The target is a RusA family crossover junction endodeoxyribonuclease from Actinomycetes.

Target sequence: MTSLWVPGHPAPQGSKRHIGGGRMIESSKALKPWRSLVALRARAAGFNLAPGPVAVSTEFVLRRPASAPKTSHVHAIRRPDVDKLVRAILDALTGIAYVDDSQVTHLYAGKRLAVSGEPSGALITVRSLA

Starting nanobody (VHH), numbered sequentially along the chain: QVQLVESGGGLVQPGGSLRLSCAASGFTFSYALMNWYRQVPGQGLEWVTSIYSGGSTAYADSVKGRFTVSRDNPKSTVSLQMNSLKPEDTGVYYCMAQTPFPEDHTHWGQGTQVTVSS

The predicted pose of the binder on its target:
């Protein structure tokens, strides 16, 4: 079981927009830099390709909007959607923690707002189930 | 079943030191993101420091150089050494664990009072 903290601003994957001519592009311009950072940190952390089923846990700490109250227990109930944040992580780990994300049989995820001053990022954990 | 128990708070004069401790149980400690937050009187909750599962640390600007966070994975404890304390450091200090895998992804201690006053 290997756990990794990736500092940065988690970006969603799968948000598309039309640009004319029947074409669609990924709405988040931050996606590729974020996925590259996740992959780089995962290689450095020594994730191994799992031969069989894995469980993946992704815990996101998102930047606190300036309008959010400073009280505890402010939930992250706005975009980005947690499933789109997860999609970016699962694709970034392909070829590093597993050959194909179809090997992911158990998926756990959460998102929260950073407390005032707290760095944003993602806590990523992979556990072999074999 | 997750339990976080803070200790080491108290009353101290400006310029003094305290060492806070947080004893953890009910989860795999070495994989958790461990955090210290403080509730400052008249202000909101603010982040103080984090220590990540790989052992790297981050500090709020207001405490850099004065506070040192450490973790002891075999003993399932995180500690906060607070030096050169100022009246602005007064507040309730909370230990928080963000754990991988299910149920509550965050767990909070009950807090320990730190008072810096003459």

All structures and effects on binding described here were computed by a predictive model, not measured.

## Step 1: Ser50→Asn

Per the model, Ser50→Asn in the binder's CDR2 probably lowered affinity for the target. Ser50 had made no consistent contact, and asparagine only grazed the target's Trp5 and Pro119. The larger polar group may have been shielded from water without gaining a partner. The starting design remained the current lead.

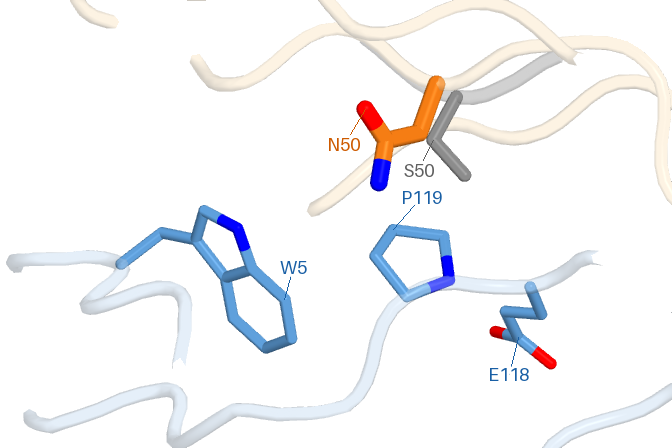
Ser50→Asn, with the old side chain in gray, the new one in orange, and target residues Trp5, Glu118 and Pro119 in blue. Throughout, dashed lines are the polar contacts of just the one model drawn; the text follows the consensus of the predictions, so the two can differ.

## Step 2: Leu33→Asp

In predicted binding, Leu33→Asp in CDR1 was a large setback from the current lead and was dropped. Leucine had rested against the target's Trp5, whereas the aspartate variant could not be placed reliably on the target. A charge beside that aromatic ring may have been costly to bury, but there were no dependable new contacts to confirm this.

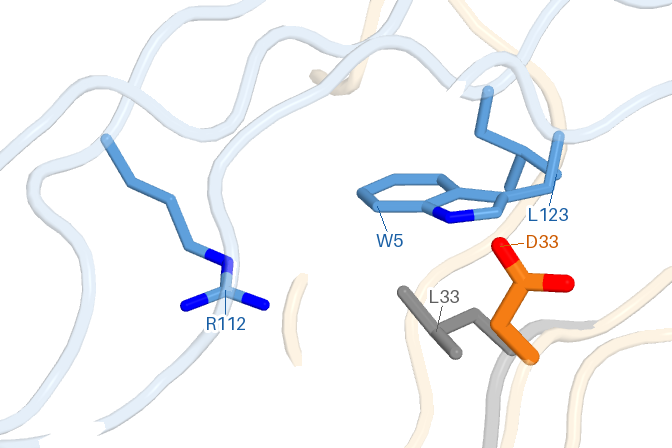
Leu33→Asp, overlaid on the earlier design's pose, with target residues Trp5, Arg112 and Leu123.

## Step 3: Pro100→Glu

For the Pro100→Glu variant in CDR3, binding was expected to be weaker than the current lead's. Proline had lain against the target's Thr125, while glutamate met Met1 instead, and the binder's Phe101 added a contact with target Val56. Giving up Thr125 or introducing a charge could explain the loss. Proline stayed.

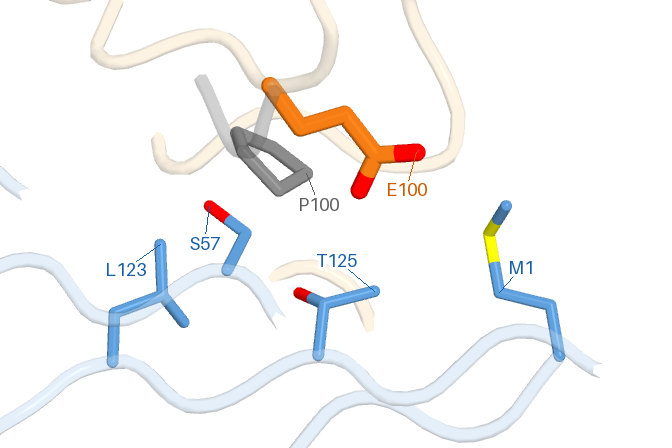
Pro100→Glu with target residues Met1, Ser57, Leu123 and Thr125.

## Step 4: Tyr31→Glu

Tyr31→Glu in CDR1 was predicted to make the binder neither tighter nor looser, and was not kept. Both side chains leaned on the target's Met1, which suggested that this contact did not need an aromatic ring.

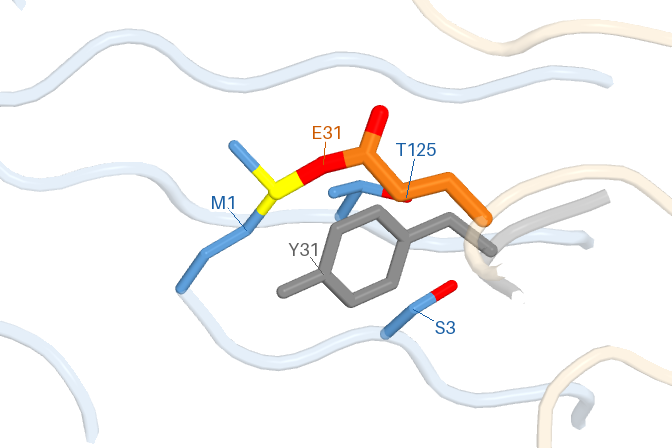
Tyr31→Glu with target residues Met1, Ser3 and Thr125.

## Step 5: Tyr31→Met

As modelled, the Tyr31→Met variant seemed to bind about as strongly as the current lead. Methionine also preserved the contact with target Met1. With aromatic, acidic and flexible nonpolar side chains faring alike, the position appeared tolerant. Tyrosine was retained.

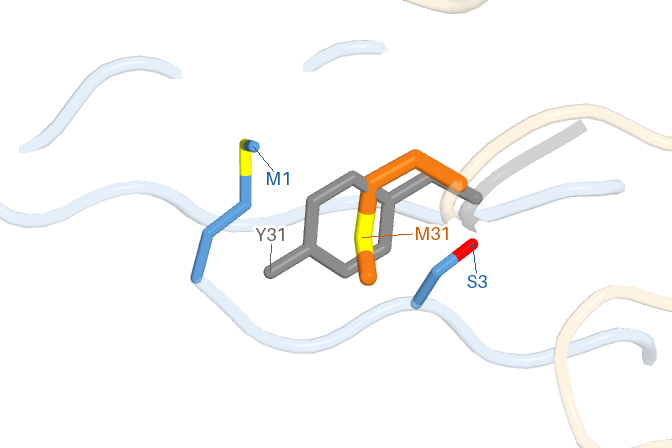
Tyr31→Met with target residues Met1 and Ser3.

## Step 6: Thr99→Val

Per the model, Thr99→Val in CDR3 probably did not alter affinity. Either residue only brushed the target's Glu59, so exchanging a hydroxyl for a methyl presumably mattered little. The binder's Phe101 again picked up target Val56, without evident benefit. The mutation was set aside.

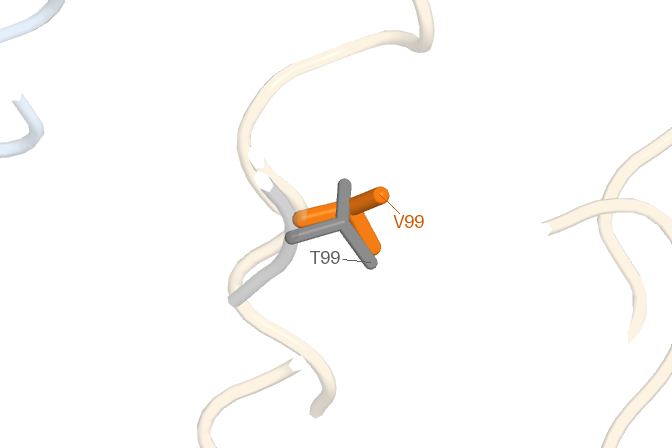
Thr99→Val, with no target residue near enough to be drawn.

## Step 7: Ser53→Arg

In computed binding, Ser53→Arg in CDR2 fell behind the current lead and was discarded. Serine had been in light contact with the target's Ser3, Leu4 and Leu123, while arginine settled against Ser3 alone. That firmer contact did not help, perhaps because a long, charged side chain fitted poorly on this partly nonpolar patch.

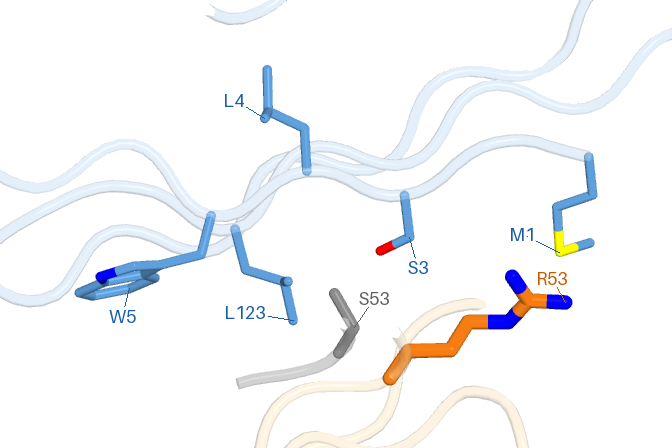
Ser53→Arg with target residues Met1, Ser3, Leu4, Trp5 and Leu123.

## Step 8: Leu33→Asn

By the prediction, Leu33→Asn likely made a tighter binder, and this variant became the current lead. Residue 33 shifted its contact from the target's Trp5 to Leu123, and the binder's Phe101 gained target Val56. In the framework, Leu45 lost its contact with target Val115, and Trp47 lost its backbone hydrogen bond to target Ser116.

Asparagine is close to aspartate in size and shape, so the contrast with step 2 pointed to charge as the earlier problem. Its advantage over leucine was less clear, though the binder may have seated itself a little differently.

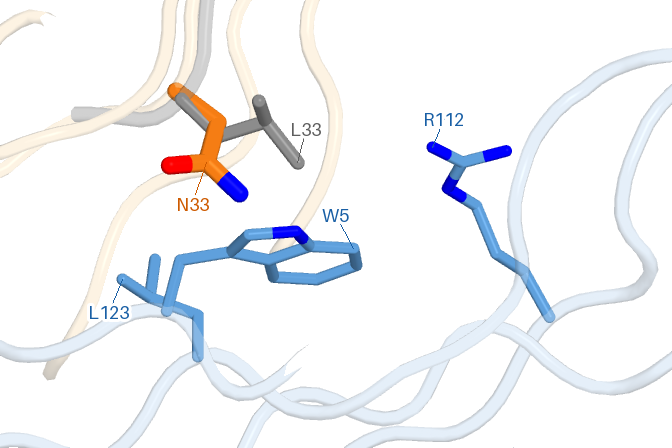
Leu33→Asn with target residues Trp5, Arg112 and Leu123.

## Step 9: Tyr52→Ile

The Tyr52→Ile variant in CDR2 seemed, in the model, to bind less strongly than the current lead and was not adopted. Tyrosine had sat against the target's Trp5, but isoleucine found no lasting contact. The binder's Tyr31 also lost its packing and backbone hydrogen bond with target Ser3, and Trp47 came away from target Val115.

The Trp47 bond to target Ser116 returned, binder Gln98 reached target Leu123, and the backbone of binder Pro100 hydrogen-bonded to target Ser57. These gains apparently could not make up for the lost aromatic pairing and the other contacts that went with it.

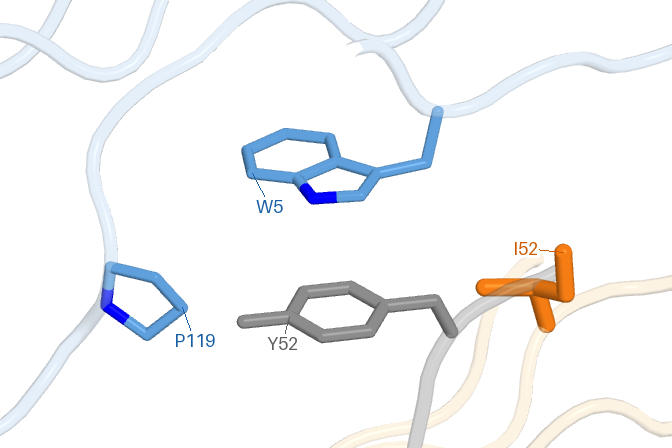
Tyr52→Ile with target residues Trp5 and Pro119.

## Step 10: His105→Phe

Per the model, His105→Phe in CDR3 probably boosted affinity, and it joined Asn33 in the current lead. Histidine had lain against only the target's Glu59, whereas phenylalanine also covered Tyr108, Ala109 and Gly110. The binder's Tyr31 gained a hydrogen bond to the backbone of target Met1. Glycine leaves the face of a strand exposed, which plausibly suited the larger, nonpolar ring.

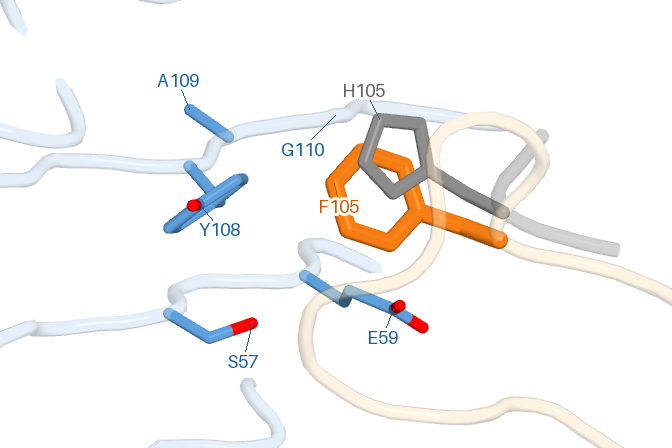
His105→Phe with target residues Ser57, Glu59, Tyr108, Ala109 and Gly110.

## Step 11: Tyr52→Asp

In predicted binding, Tyr52→Asp was a long way behind the current lead, so tyrosine stayed. Close contact with the target's Trp5 dwindled to a glancing one. The binder's Asn33 left target Leu123 and Tyr31 lost its bond to target Met1, although both framework contacts lost in step 8 returned. Together with step 9, this suggested that Trp5 favored an aromatic neighbor and was especially ill served by an acid.

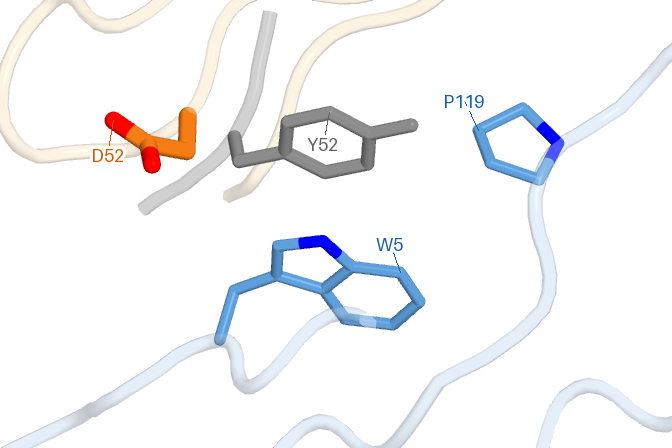
Tyr52→Asp with target residues Trp5 and Pro119.

## Step 12: Asn33→Phe

For the Asn33→Phe variant, binding was expected to be far weaker than the current lead's. Phenylalanine kept the target's Leu123 and added Trp5, binder Tyr52 formed a hydrogen bond to Trp5, and the same two framework contacts returned. However, the binder's Tyr31 lost its hydrogen bonds to target Met1 and Ser3, along with its packing against Ser3. The bulky ring may have pushed CDR1 off the target's N-terminal segment. Asparagine was retained.

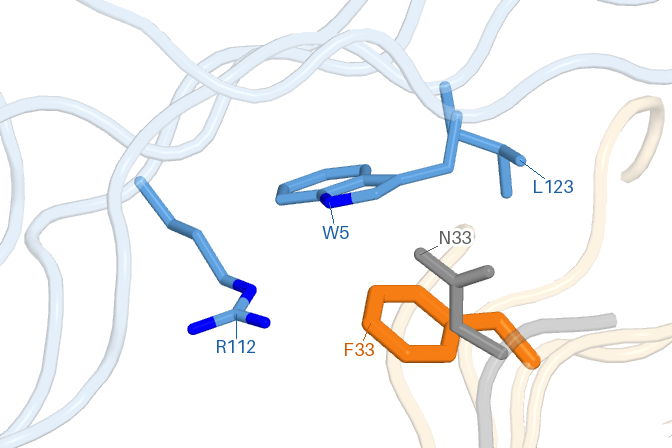
Asn33→Phe with target residues Trp5, Arg112 and Leu123.

## Step 13: Pro102→Glu

Pro102→Glu in CDR3 likely tightened binding, according to the model, and was carried forward with Asn33 and Phe105. Proline had contacted the target's Tyr108 in the starting design but by now had no consistent partner, and glutamate only skimmed that residue. These contacts did not explain the gain. A more flexible loop or longer-range electrostatics may have contributed.

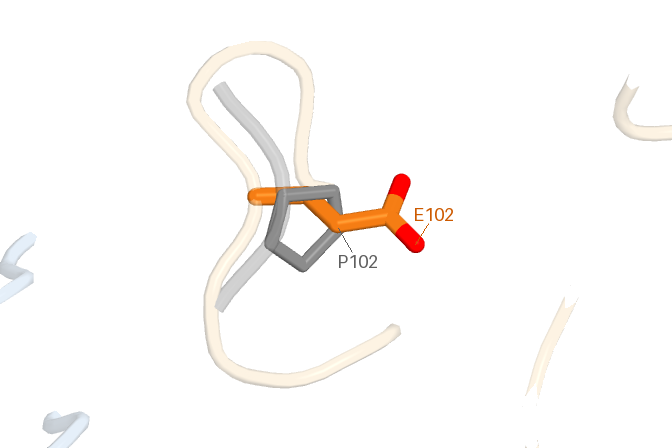
Pro102→Glu, with no target residue close enough to appear.

## Step 14: Ala58→Val

In the prediction, the Ala58→Val variant in CDR2 seemed to bind about as strongly as the current lead. Valine turned a marginal contact with the target's Pro119 into a firm one, and binder Trp47 regained its backbone bond to target Ser116. Extra contact with this loop apparently added little, and alanine stayed.

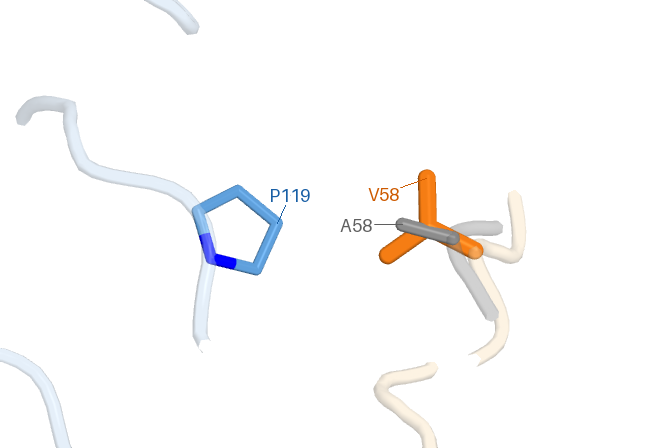
Ala58→Val with target residue Pro119.

## Step 15: Pro100→His

Per the model, Pro100→His probably left affinity unchanged, and it was not kept. Histidine rested on the target's Thr125 as proline had, and the bond between binder Trp47 and target Ser116 reappeared. Set beside glutamate in step 3, this suggested that holding Thr125, or avoiding an acid, mattered more than proline's rigidity.

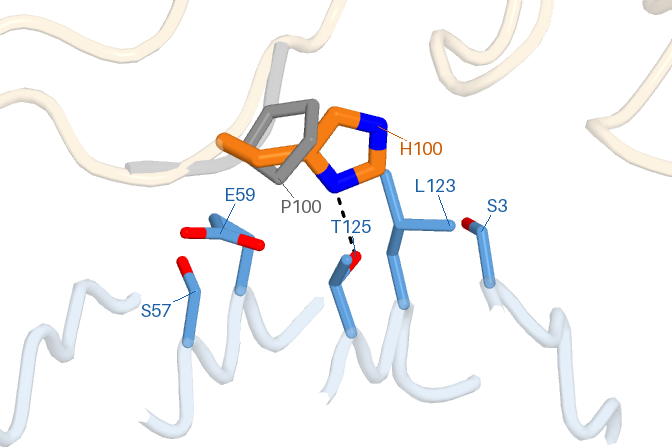
Pro100→His with target residues Ser3, Ser57, Glu59, Leu123 and Thr125.

## What the predictions favor

The best design combined Leu33→Asn, His105→Phe and Pro102→Glu. It was predicted to bind far better than the starting nanobody, with a confidently modelled interface.

Final sequence: QVQLVESGGGLVQPGGSLRLSCAASGFTFSYANMNWYRQVPGQGLEWVTSIYSGGSTAYADSVKGRFTVSRDNPKSTVSLQMNSLKPEDTGVYYCMAQTPFEEDFTHWGQGTQVTVSS

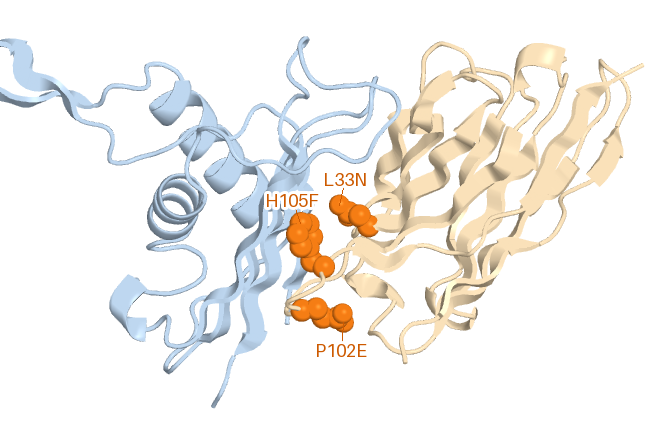
The final complex, with the target in pale blue, the binder in pale orange, and the side chains that differ from the start as orange spheres.

In this model, CDR3 covered the target's strands. Its Phe101 contacted target Met1, Ala55, Val56, Ser57, Tyr108, Thr125 and Arg127, while Phe105 lay across target Glu59, Gly110, Lys111 and Arg112. Binder Gln98 met target Glu59 and hydrogen-bonded to Arg112. Framework residues Tyr37, Leu45 and Trp47 held the target loop from Val115 to Pro119. Phe101, Gln98 and these framework residues were never mutated, so their importance was inferred from structure alone.

The predictions favor a binder with a nonpolar aromatic ring at 105, tyrosine at 52 against target Trp5, and a compact, neutral amide at 33. They also prefer serine at 50 and 53, a residue at 100 that stays on target Thr125, and, for unclear reasons, glutamate at 102. Positions 31, 58 and 99 tolerated the mutations tried.

They argue against acids at 33, 52 and 100, a bulky ring at 33, and removing the ring at 52. Nor do they reward contacts for their own sake: the backbone bond to target Ser116 returned repeatedly without a predicted gain.